Designing a minibinder against toxin ParE1

The target is toxin ParE1 from Flavobacterium sp. J372.

Target sequence: MQYIISEKATEDLEQIWQYTYLQWSEHQADKYYSLLIQKIELIAQNAAIGRRMDDIKEGYRYLTVGSHIIFYKNSEDEAVTIIRILHQRMDIPNRLKDG

Starting binder: DKKFTKAVAQLLNDREFMRKYGMDPDDVFRLAMRYPKDYLEAGDITLKELAKIVAKRYPEFSEETIEKVFKELNRRYKELLAQ

This is the structural model for those sequences.
């Protein structure tokens, strides 16, 4: 199963990489990014791995990785779309509207 | 820089590009984070020369791989800037 990383999720990844680089190191930033992409690939293999969240946003699922949460949905063409990757302390409902 | 992010997203979702050169999204993103988007408009250094510099610092990537990612990212970014 294929996946699409949305523009906003790409921005989230860039910001996470930059934050990790500044707080820890270039090596840790690469390592954490690799973990996130590994989990995205697992989601693409089995979209049911994440929890449903229809009460907040219909059709969405989420998977927690480290301090972040990957939000995704199934597309009509059977691809998984990665919508956002947000820190667990963020205002999730507000951030999922349109950014 | 929303247009640069869009170029990165386009490349991350381009399975044909990655298959052609044996790359994965980890390779593409890591190189995108090392792409000096501010320097390419200066015109004093080619992407091939830049790839040589980057390859010395990041020996896990070949010059050829770096050059290919930078050229494609540069093409997409410039196209979006022209819109």
């Amino acid at each position: 199963m294929q996946y699409i990383i949305s523009e906003k999720a790409t921005e989230d990844l860039e910001q996470i990489w930059q934050y990790t680089y500044l707080q820890w190191s270039e090596h840790q930033a690469d390592k954490y990014y690799s973990l996130l992409i590994q989990k995205i690939e697992l989601i693409a293999q089995n979209a049911a791995i994440g929890r449903r969240m229809d009460d907040i946003k219909e059709g969405y699922r989420y998977l927690t990785v480290g301090s972040h949460i990957i939000f995704y949905k199934n597309s009509e063409d059977e691809a998984v779309t990665i919508i956002r990757i947000l820190h667990q302390r963020m205002d999730i409902p507000n951030r999922l509207k349109d950014g | 820089d929303k247009k640069f992010t869009k170029a990165v997203a386009q490349l991350l979702n381009d399975r044909e590009f990655m298959r052609k050169y044996g790359m994965d999204p980890d390779d593409v993103f890591r190189l995108a984070m090392r792409y000096p988007k501010d320097y390419l408009e200066a015109g004093d250094i080619t992407l091939k020369e830049l790839a040589k510099i980057v390859a010395k610092r990041y020996p896990e990537f070949s010059e050829e791989t770096i050059e290919k990612v930078f050229k494609e990212l540069n093409r997409r970014y410039k196209e979006l800037l022209a819109q």

All structures here are modeled, and the effects on binding are estimates that no experiment has tested.

The first variant is Pro36→Lys/Lys37→Val/Asp38→Tyr, at binder positions in helix 3 that have no steady contact with the target. It is a better predicted binder and becomes the current lead. Lys36 hydrogen-bonds to target Gln18, Val37 rests against target Trp17 and Tyr21, and Tyr38 hydrogen-bonds to target Glu26. Extending the interface, with a nonpolar side chain against the aromatic rings, probably outweighs a few contacts lost elsewhere.

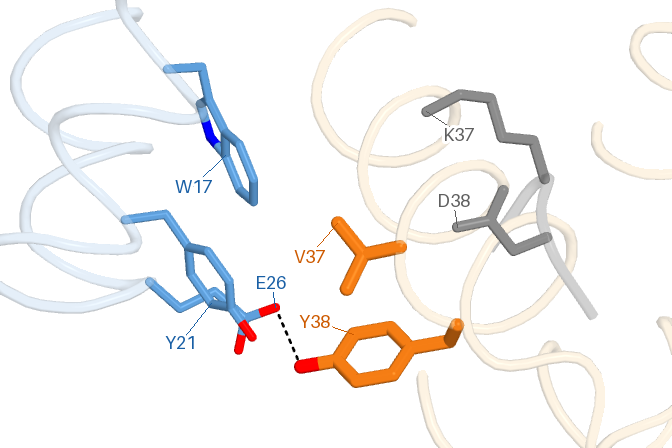
Lys37→Val and Asp38→Tyr near target Trp17, Tyr21 and Glu26, with the old binder laid onto the new pose (old side chains gray, new ones orange, target residues blue). The close-ups each come from a single predicted structure, whose polar contacts are dashed; some don't hold up in repeat predictions, and the text doesn't count them.

Phe29→Ile/Arg34→Asn/Arg57→Tyr replaces a ring lying against target Leu13, Glu14, Trp17 and Tyr33, along with arginines that form salt bridges to target Glu26 and, for Arg34, Asp30. The predicted effect is strongly negative. The binder cannot be placed reliably, perhaps because it gives up both aromatic packing and charge pairing.

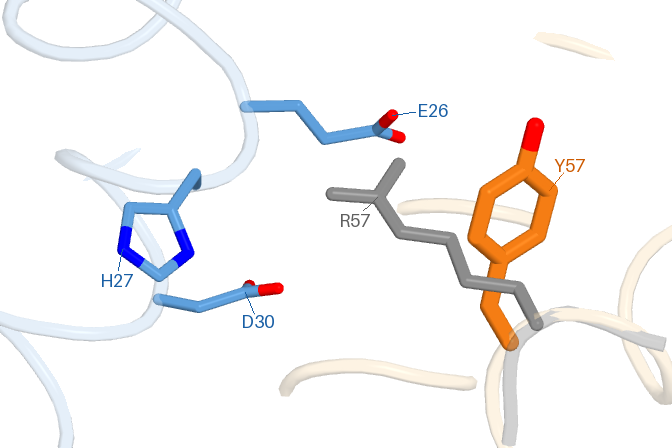
Arg57→Tyr near target Glu26, His27 and Asp30, with the variant laid onto the earlier pose.

In Thr5→Ile/Phe29→Trp/Tyr38→Arg, the same ring changes together with Tyr38, the partner of target Glu26, and Thr5, which touches target Thr10 and Glu11 and hydrogen-bonds to Glu14. This variant comes out far behind in the prediction, and its position on the target is uncertain. Isoleucine lacks the threonine hydroxyl and tryptophan needs more room than phenylalanine, so either could contribute.

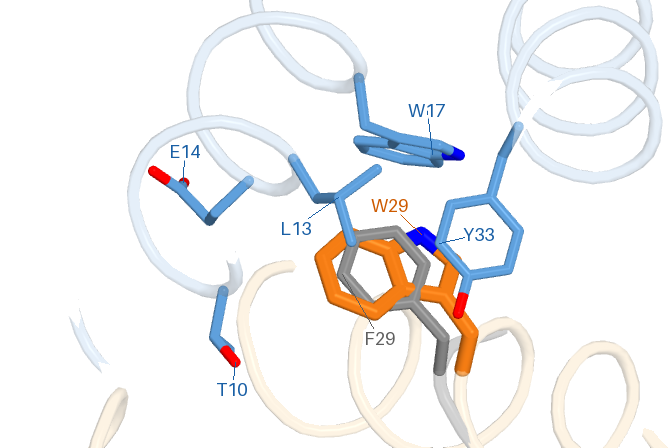
Phe29→Trp among target Thr10, Leu13, Glu14, Trp17 and Tyr33.

Arg15→Thr/Phe29→His/Arg30→His alters Phe29 in its largely nonpolar site, Arg15, which hydrogen-bonds to the backbone of target Tyr3, and Arg30, which contacts target Asp30 and Ser34. It is expected to reduce affinity sharply. No dependable binding mode emerges. The shorter replacements may not reach the arginines' partners, and histidine is more polar than phenylalanine.

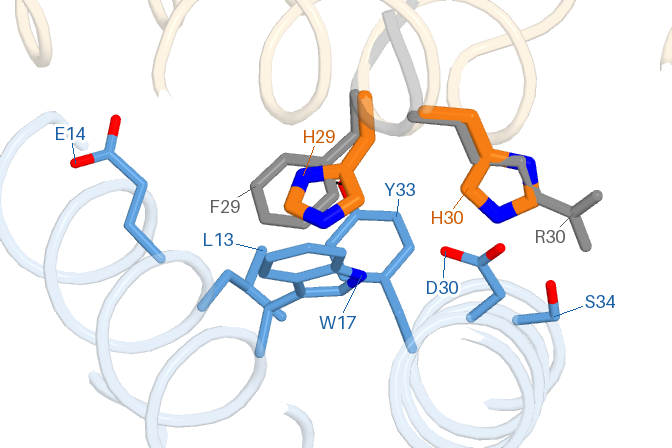
Phe29→His and Arg30→His beside target Leu13, Glu14, Trp17, Asp30, Tyr33 and Ser34.

Arg15→Gln/Phe29→Trp/Arg30→Leu substitutes the same residues, with their contacts to target Tyr3, the Trp17 patch and Asp30. The result is a much poorer predicted binder. Trp29 keeps the partners of phenylalanine, but Gln15 has no steady contact and Leu30 only grazes target Asp30. The lost polar contacts are a plausible cause, though the larger ring may also disturb nearby packing.

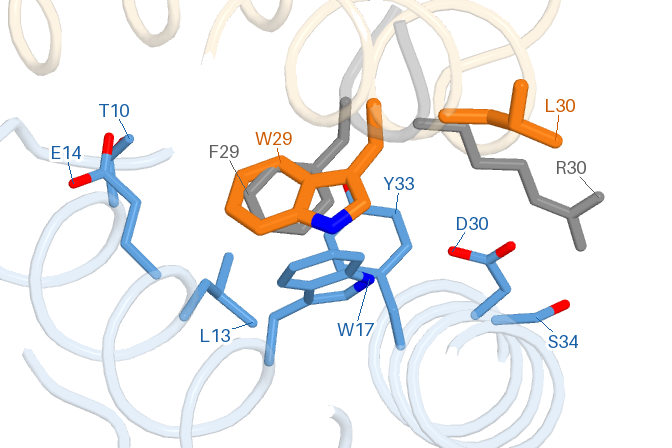
Phe29→Trp and Arg30→Leu with target Thr10, Leu13, Glu14, Trp17, Asp30, Tyr33 and Ser34.

Leu12→Ile/Glu41→Gly changes residues that only brush the target, Leu12 at Ile5, Thr10 and Tyr33, and Glu41 at Gln18. The pair is predicted to be harmful. Ile12 settles against target Ile5, Gly41 has no steady contact, and binder Lys36 gains a salt bridge to target Glu14. These contacts do not explain the decline, but both replacements are weaker helix formers, especially glycine.

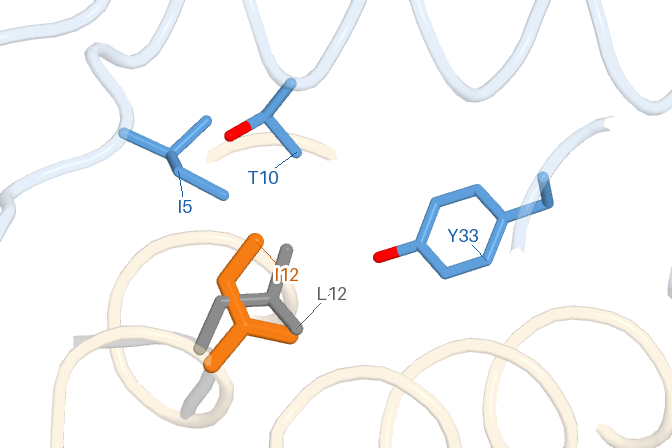
Leu12→Ile near target Ile5, Thr10 and Tyr33.

Pro25→Val/Asp26→Ile falls at the start of the binder's helix 3, where Pro25 makes a backbone hydrogen bond to target Tyr33, and Asp26 touches that tyrosine and hydrogen-bonds to target Ser34. The variant comes out ahead in the prediction and is carried forward as the current lead. Val25 keeps the backbone bond and adds contact with target Ile37, while Ile26 covers target Tyr33, Ser34 and Ile37. Burying this mostly hydrophobic surface is likely worth more than the aspartate's hydrogen bond.

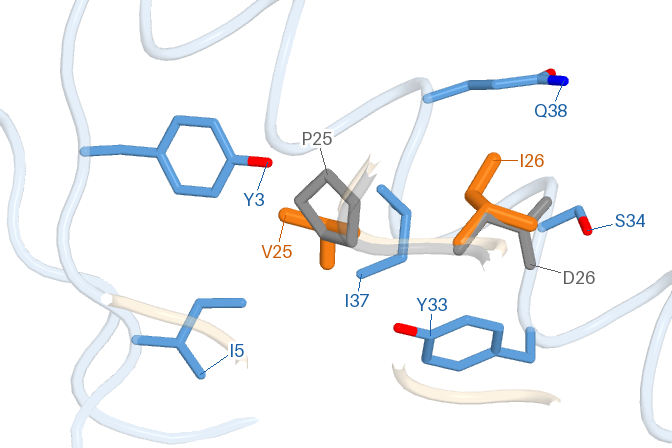
Pro25→Val and Asp26→Ile with target Tyr3, Ile5, Tyr33, Ser34, Ile37 and Gln38.

Glu16→Ala/Ile53→Lys/Asn74→His involves residues in binder helices 2, 4 and 5, none in steady contact with the target. The predicted effect is about neutral, and the current lead stays. The replacements do not engage the target either, which probably accounts for the tolerance.

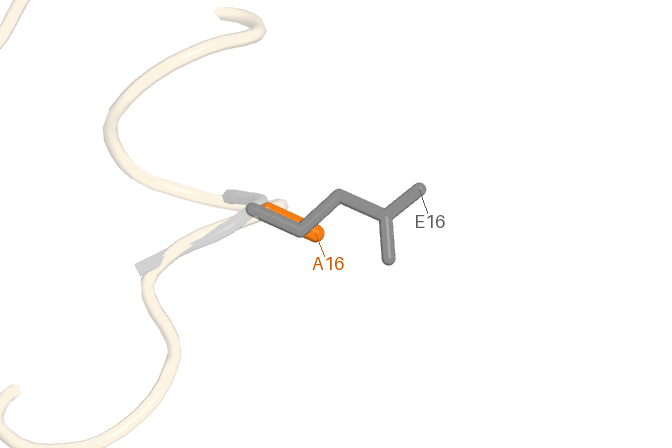
Glu16→Ala, with no target residue close enough to be drawn.

Val25→Phe/Ile26→Leu reshapes the pair that covers target Tyr33, Ser34 and Ile37. This is a poorer predicted binder than the current lead. Phe25 reaches further, to target Tyr3, Ile5 and Leu13, but its backbone hydrogen bond to Tyr33 is gone, and Leu26 no longer meets target Ile37. A close fit seems to matter more here than added bulk.

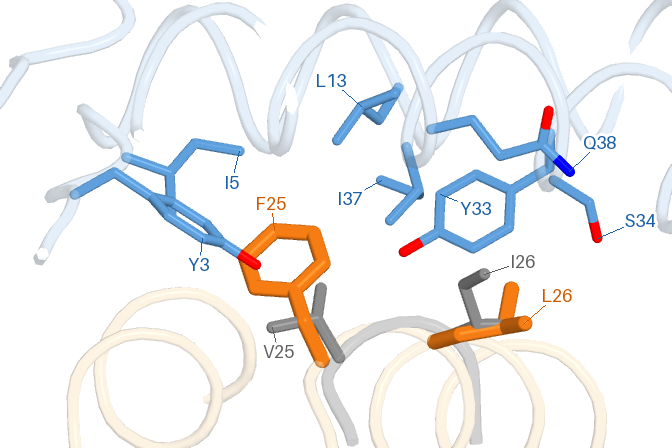
Val25→Phe and Ile26→Leu among target Tyr3, Ile5, Leu13, Tyr33, Ser34, Ile37 and Gln38.

Leu12→Lys/Tyr38→Phe puts a charge where leucine lightly touches target Ile5, Thr10 and Tyr33, and removes the hydroxyl from the tyrosine bonded to target Glu26. A large drop in affinity is expected. Phe38 leans on target Tyr21 instead, Lys12 just skims target Thr10, and binder Val8 and Ala9 lose their packing on the target. The lysine may unsettle helix 1, and the missing hydrogen bond could add to the cost.

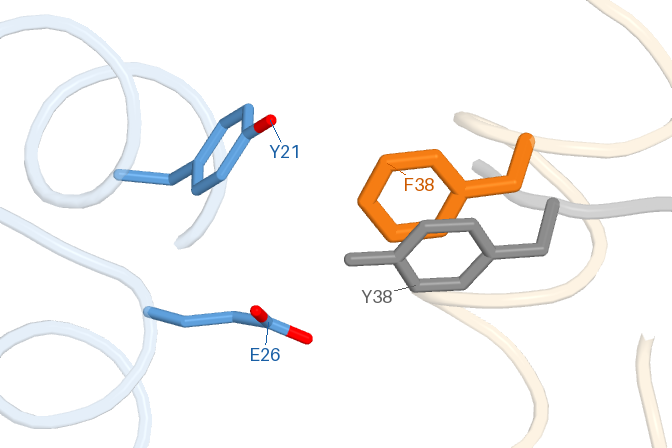
Tyr38→Phe near target Tyr21 and Glu26.

Val25→Thr/Ile26→Val/Arg34→Val changes the pair against target Tyr33 and Ile37 and the arginine bridging target Glu26 and Asp30. The variant falls behind in the prediction. Thr25 hydrogen-bonds to target Tyr3, and Val26 keeps its packing and takes over the backbone bond to target Tyr33, but Val34 hardly reaches target Glu26. Losing the salt bridges is the likeliest explanation.

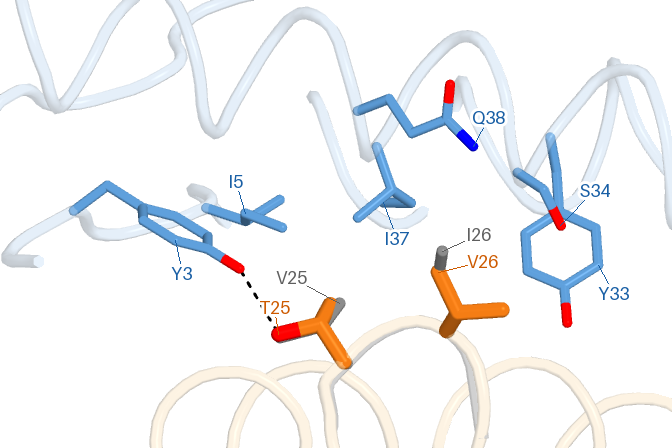
Val25→Thr and Ile26→Val with target Tyr3, Ile5, Tyr33, Ser34, Ile37 and Gln38.

Thr5→Arg/Met33→His replaces the threonine hydrogen-bonded to target Glu14 and a methionine lying on target Glu14 and Trp17. The combination is predicted to be very harmful, and the model finds no convincing placement. Despite the acidic surroundings, arginine may be too large for the site, and histidine may follow the tryptophan's surface less well than flexible methionine.

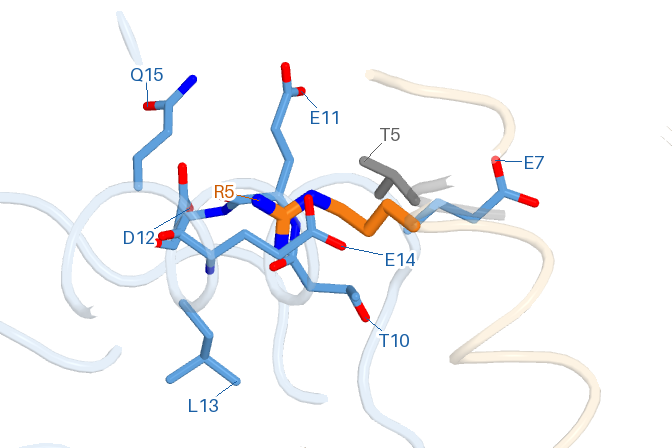
Thr5→Arg near target Glu7 and Thr10 through Gln15, with the variant laid onto the earlier pose.

Leu12→Phe/Met33→Leu/Arg34→Lys preserves the chemical class of the leucine near target Ile5, the methionine on target Trp17 and the arginine paired with target Glu26 and Asp30. Its predicted effect is strongly negative. With the docking uncertain, no new contacts can be assigned, but the result suggests that shape matters alongside hydrophobicity and charge.

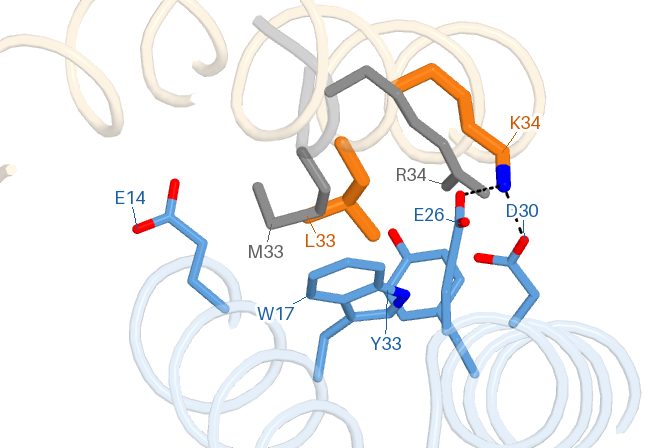
Met33→Leu and Arg34→Lys beside target Glu14, Trp17, Glu26, Asp30 and Tyr33.

In Lys6→Tyr/Val25→Met, the outgoing lysine touches target Glu7, and the valine contacts target Tyr33 and Ile37. The change is expected to reduce affinity. Tyr6 still touches target Glu7, though without a complementary charge, and Met25 spreads onto target Tyr3 and Ile5 but loses the backbone bond to Tyr33, as Phe25 does. Binder Asp24 also ends up near target Glu41, so repulsion may contribute.

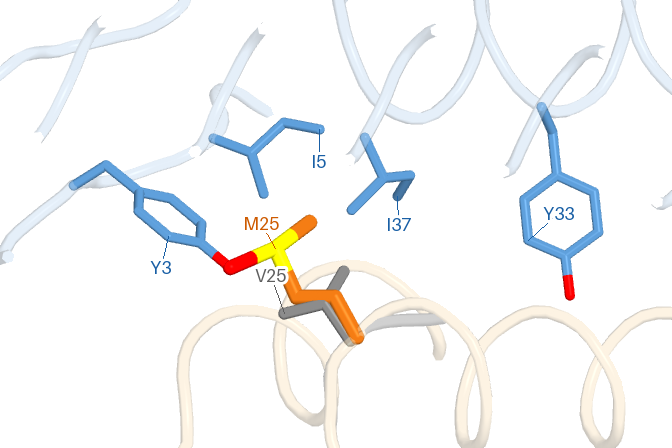
Val25→Met among target Tyr3, Ile5, Tyr33 and Ile37.

Thr5→His/Leu12→Tyr introduces rings into binder helix 1, where Thr5 bonds to target Glu14 and Leu12 sits loosely by target Ile5, Thr10 and Tyr33. It is a far poorer predicted binder. Tyr12 gains a hydrogen bond to target Thr10, but His5 shifts toward target Glu7 and loses Glu14. Binder Asn13, Arg15 and Val25 also lose packing, suggesting that the extra bulk displaces the binder.

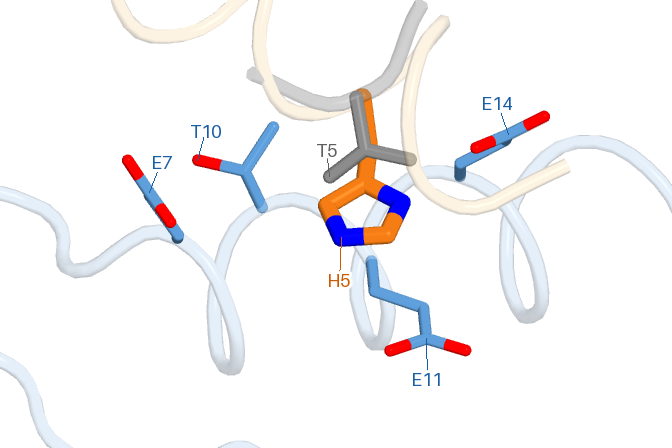
Thr5→His with target Glu7, Thr10, Glu11 and Glu14.

Ala9→Ile/Asn13→Leu changes an alanine against target Glu7 and Thr10 and an asparagine that touches target Ile4 and hydrogen-bonds to the backbone of Ile5. The prediction puts this variant far behind. Ile9 keeps the alanine's partners, but Leu13 has no steady contact, and binder Arg15 lets go of target Tyr3. The binder apparently loses its hold on the target's strand, because leucine's side chain cannot hydrogen-bond and perhaps because Ile9 pushes the helix away.

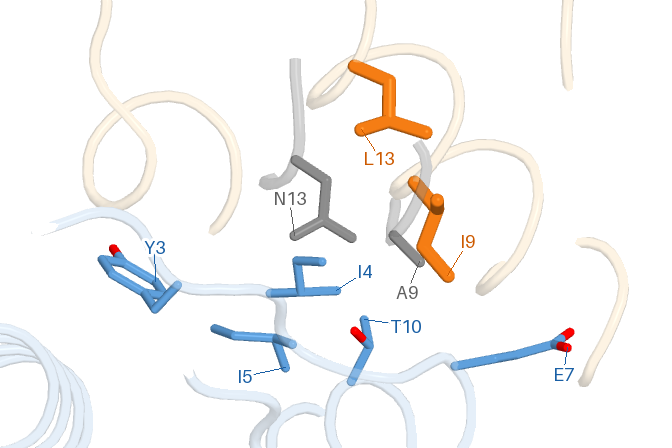
Ala9→Ile and Asn13→Leu near target Tyr3, Ile4, Ile5, Glu7 and Thr10.

The best design overall combines Pro36→Lys/Lys37→Val/Asp38→Tyr with Pro25→Val/Asp26→Ile. It is a far better predicted binder than the start, with a confidently modeled interface.

Final binder: DKKFTKAVAQLLNDREFMRKYGMDVIDVFRLAMRYKVYYLEAGDITLKELAKIVAKRYPEFSEETIEKVFKELNRRYKELLAQ

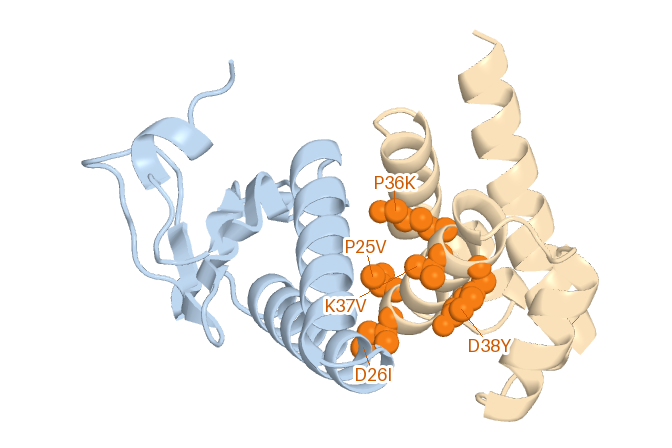
The final complex, with the target pale blue, the binder pale orange and side chains that differ from the start as orange spheres.

The predictions favor a binder whose helix 3 covers the target's exposed hydrophobic residues: compact, branched Val25 and Ile26 at target Tyr33 and Ile37, Phe29 and Met33 around target Trp17, and Val37 against target Trp17 and Tyr21. They also favor polar partners around that core, with Arg34 and Tyr38 facing target Glu26, Arg30 near target Asp30, and Asn13 and Arg15 hydrogen-bonding to the target's strand backbone. Along helix 1, they favor small residues at positions 5 and 9, including the Thr5 hydroxyl for target Glu14, and leucine at 12.

Since mutations always come in groups, each single preference is an inference. The changes the predictions disfavor are added bulk in helix 1 or at position 25, replacement of Phe29 or Met33, glycine within helix 3, and removal of the side chains that pair with the target's acidic patch or strand.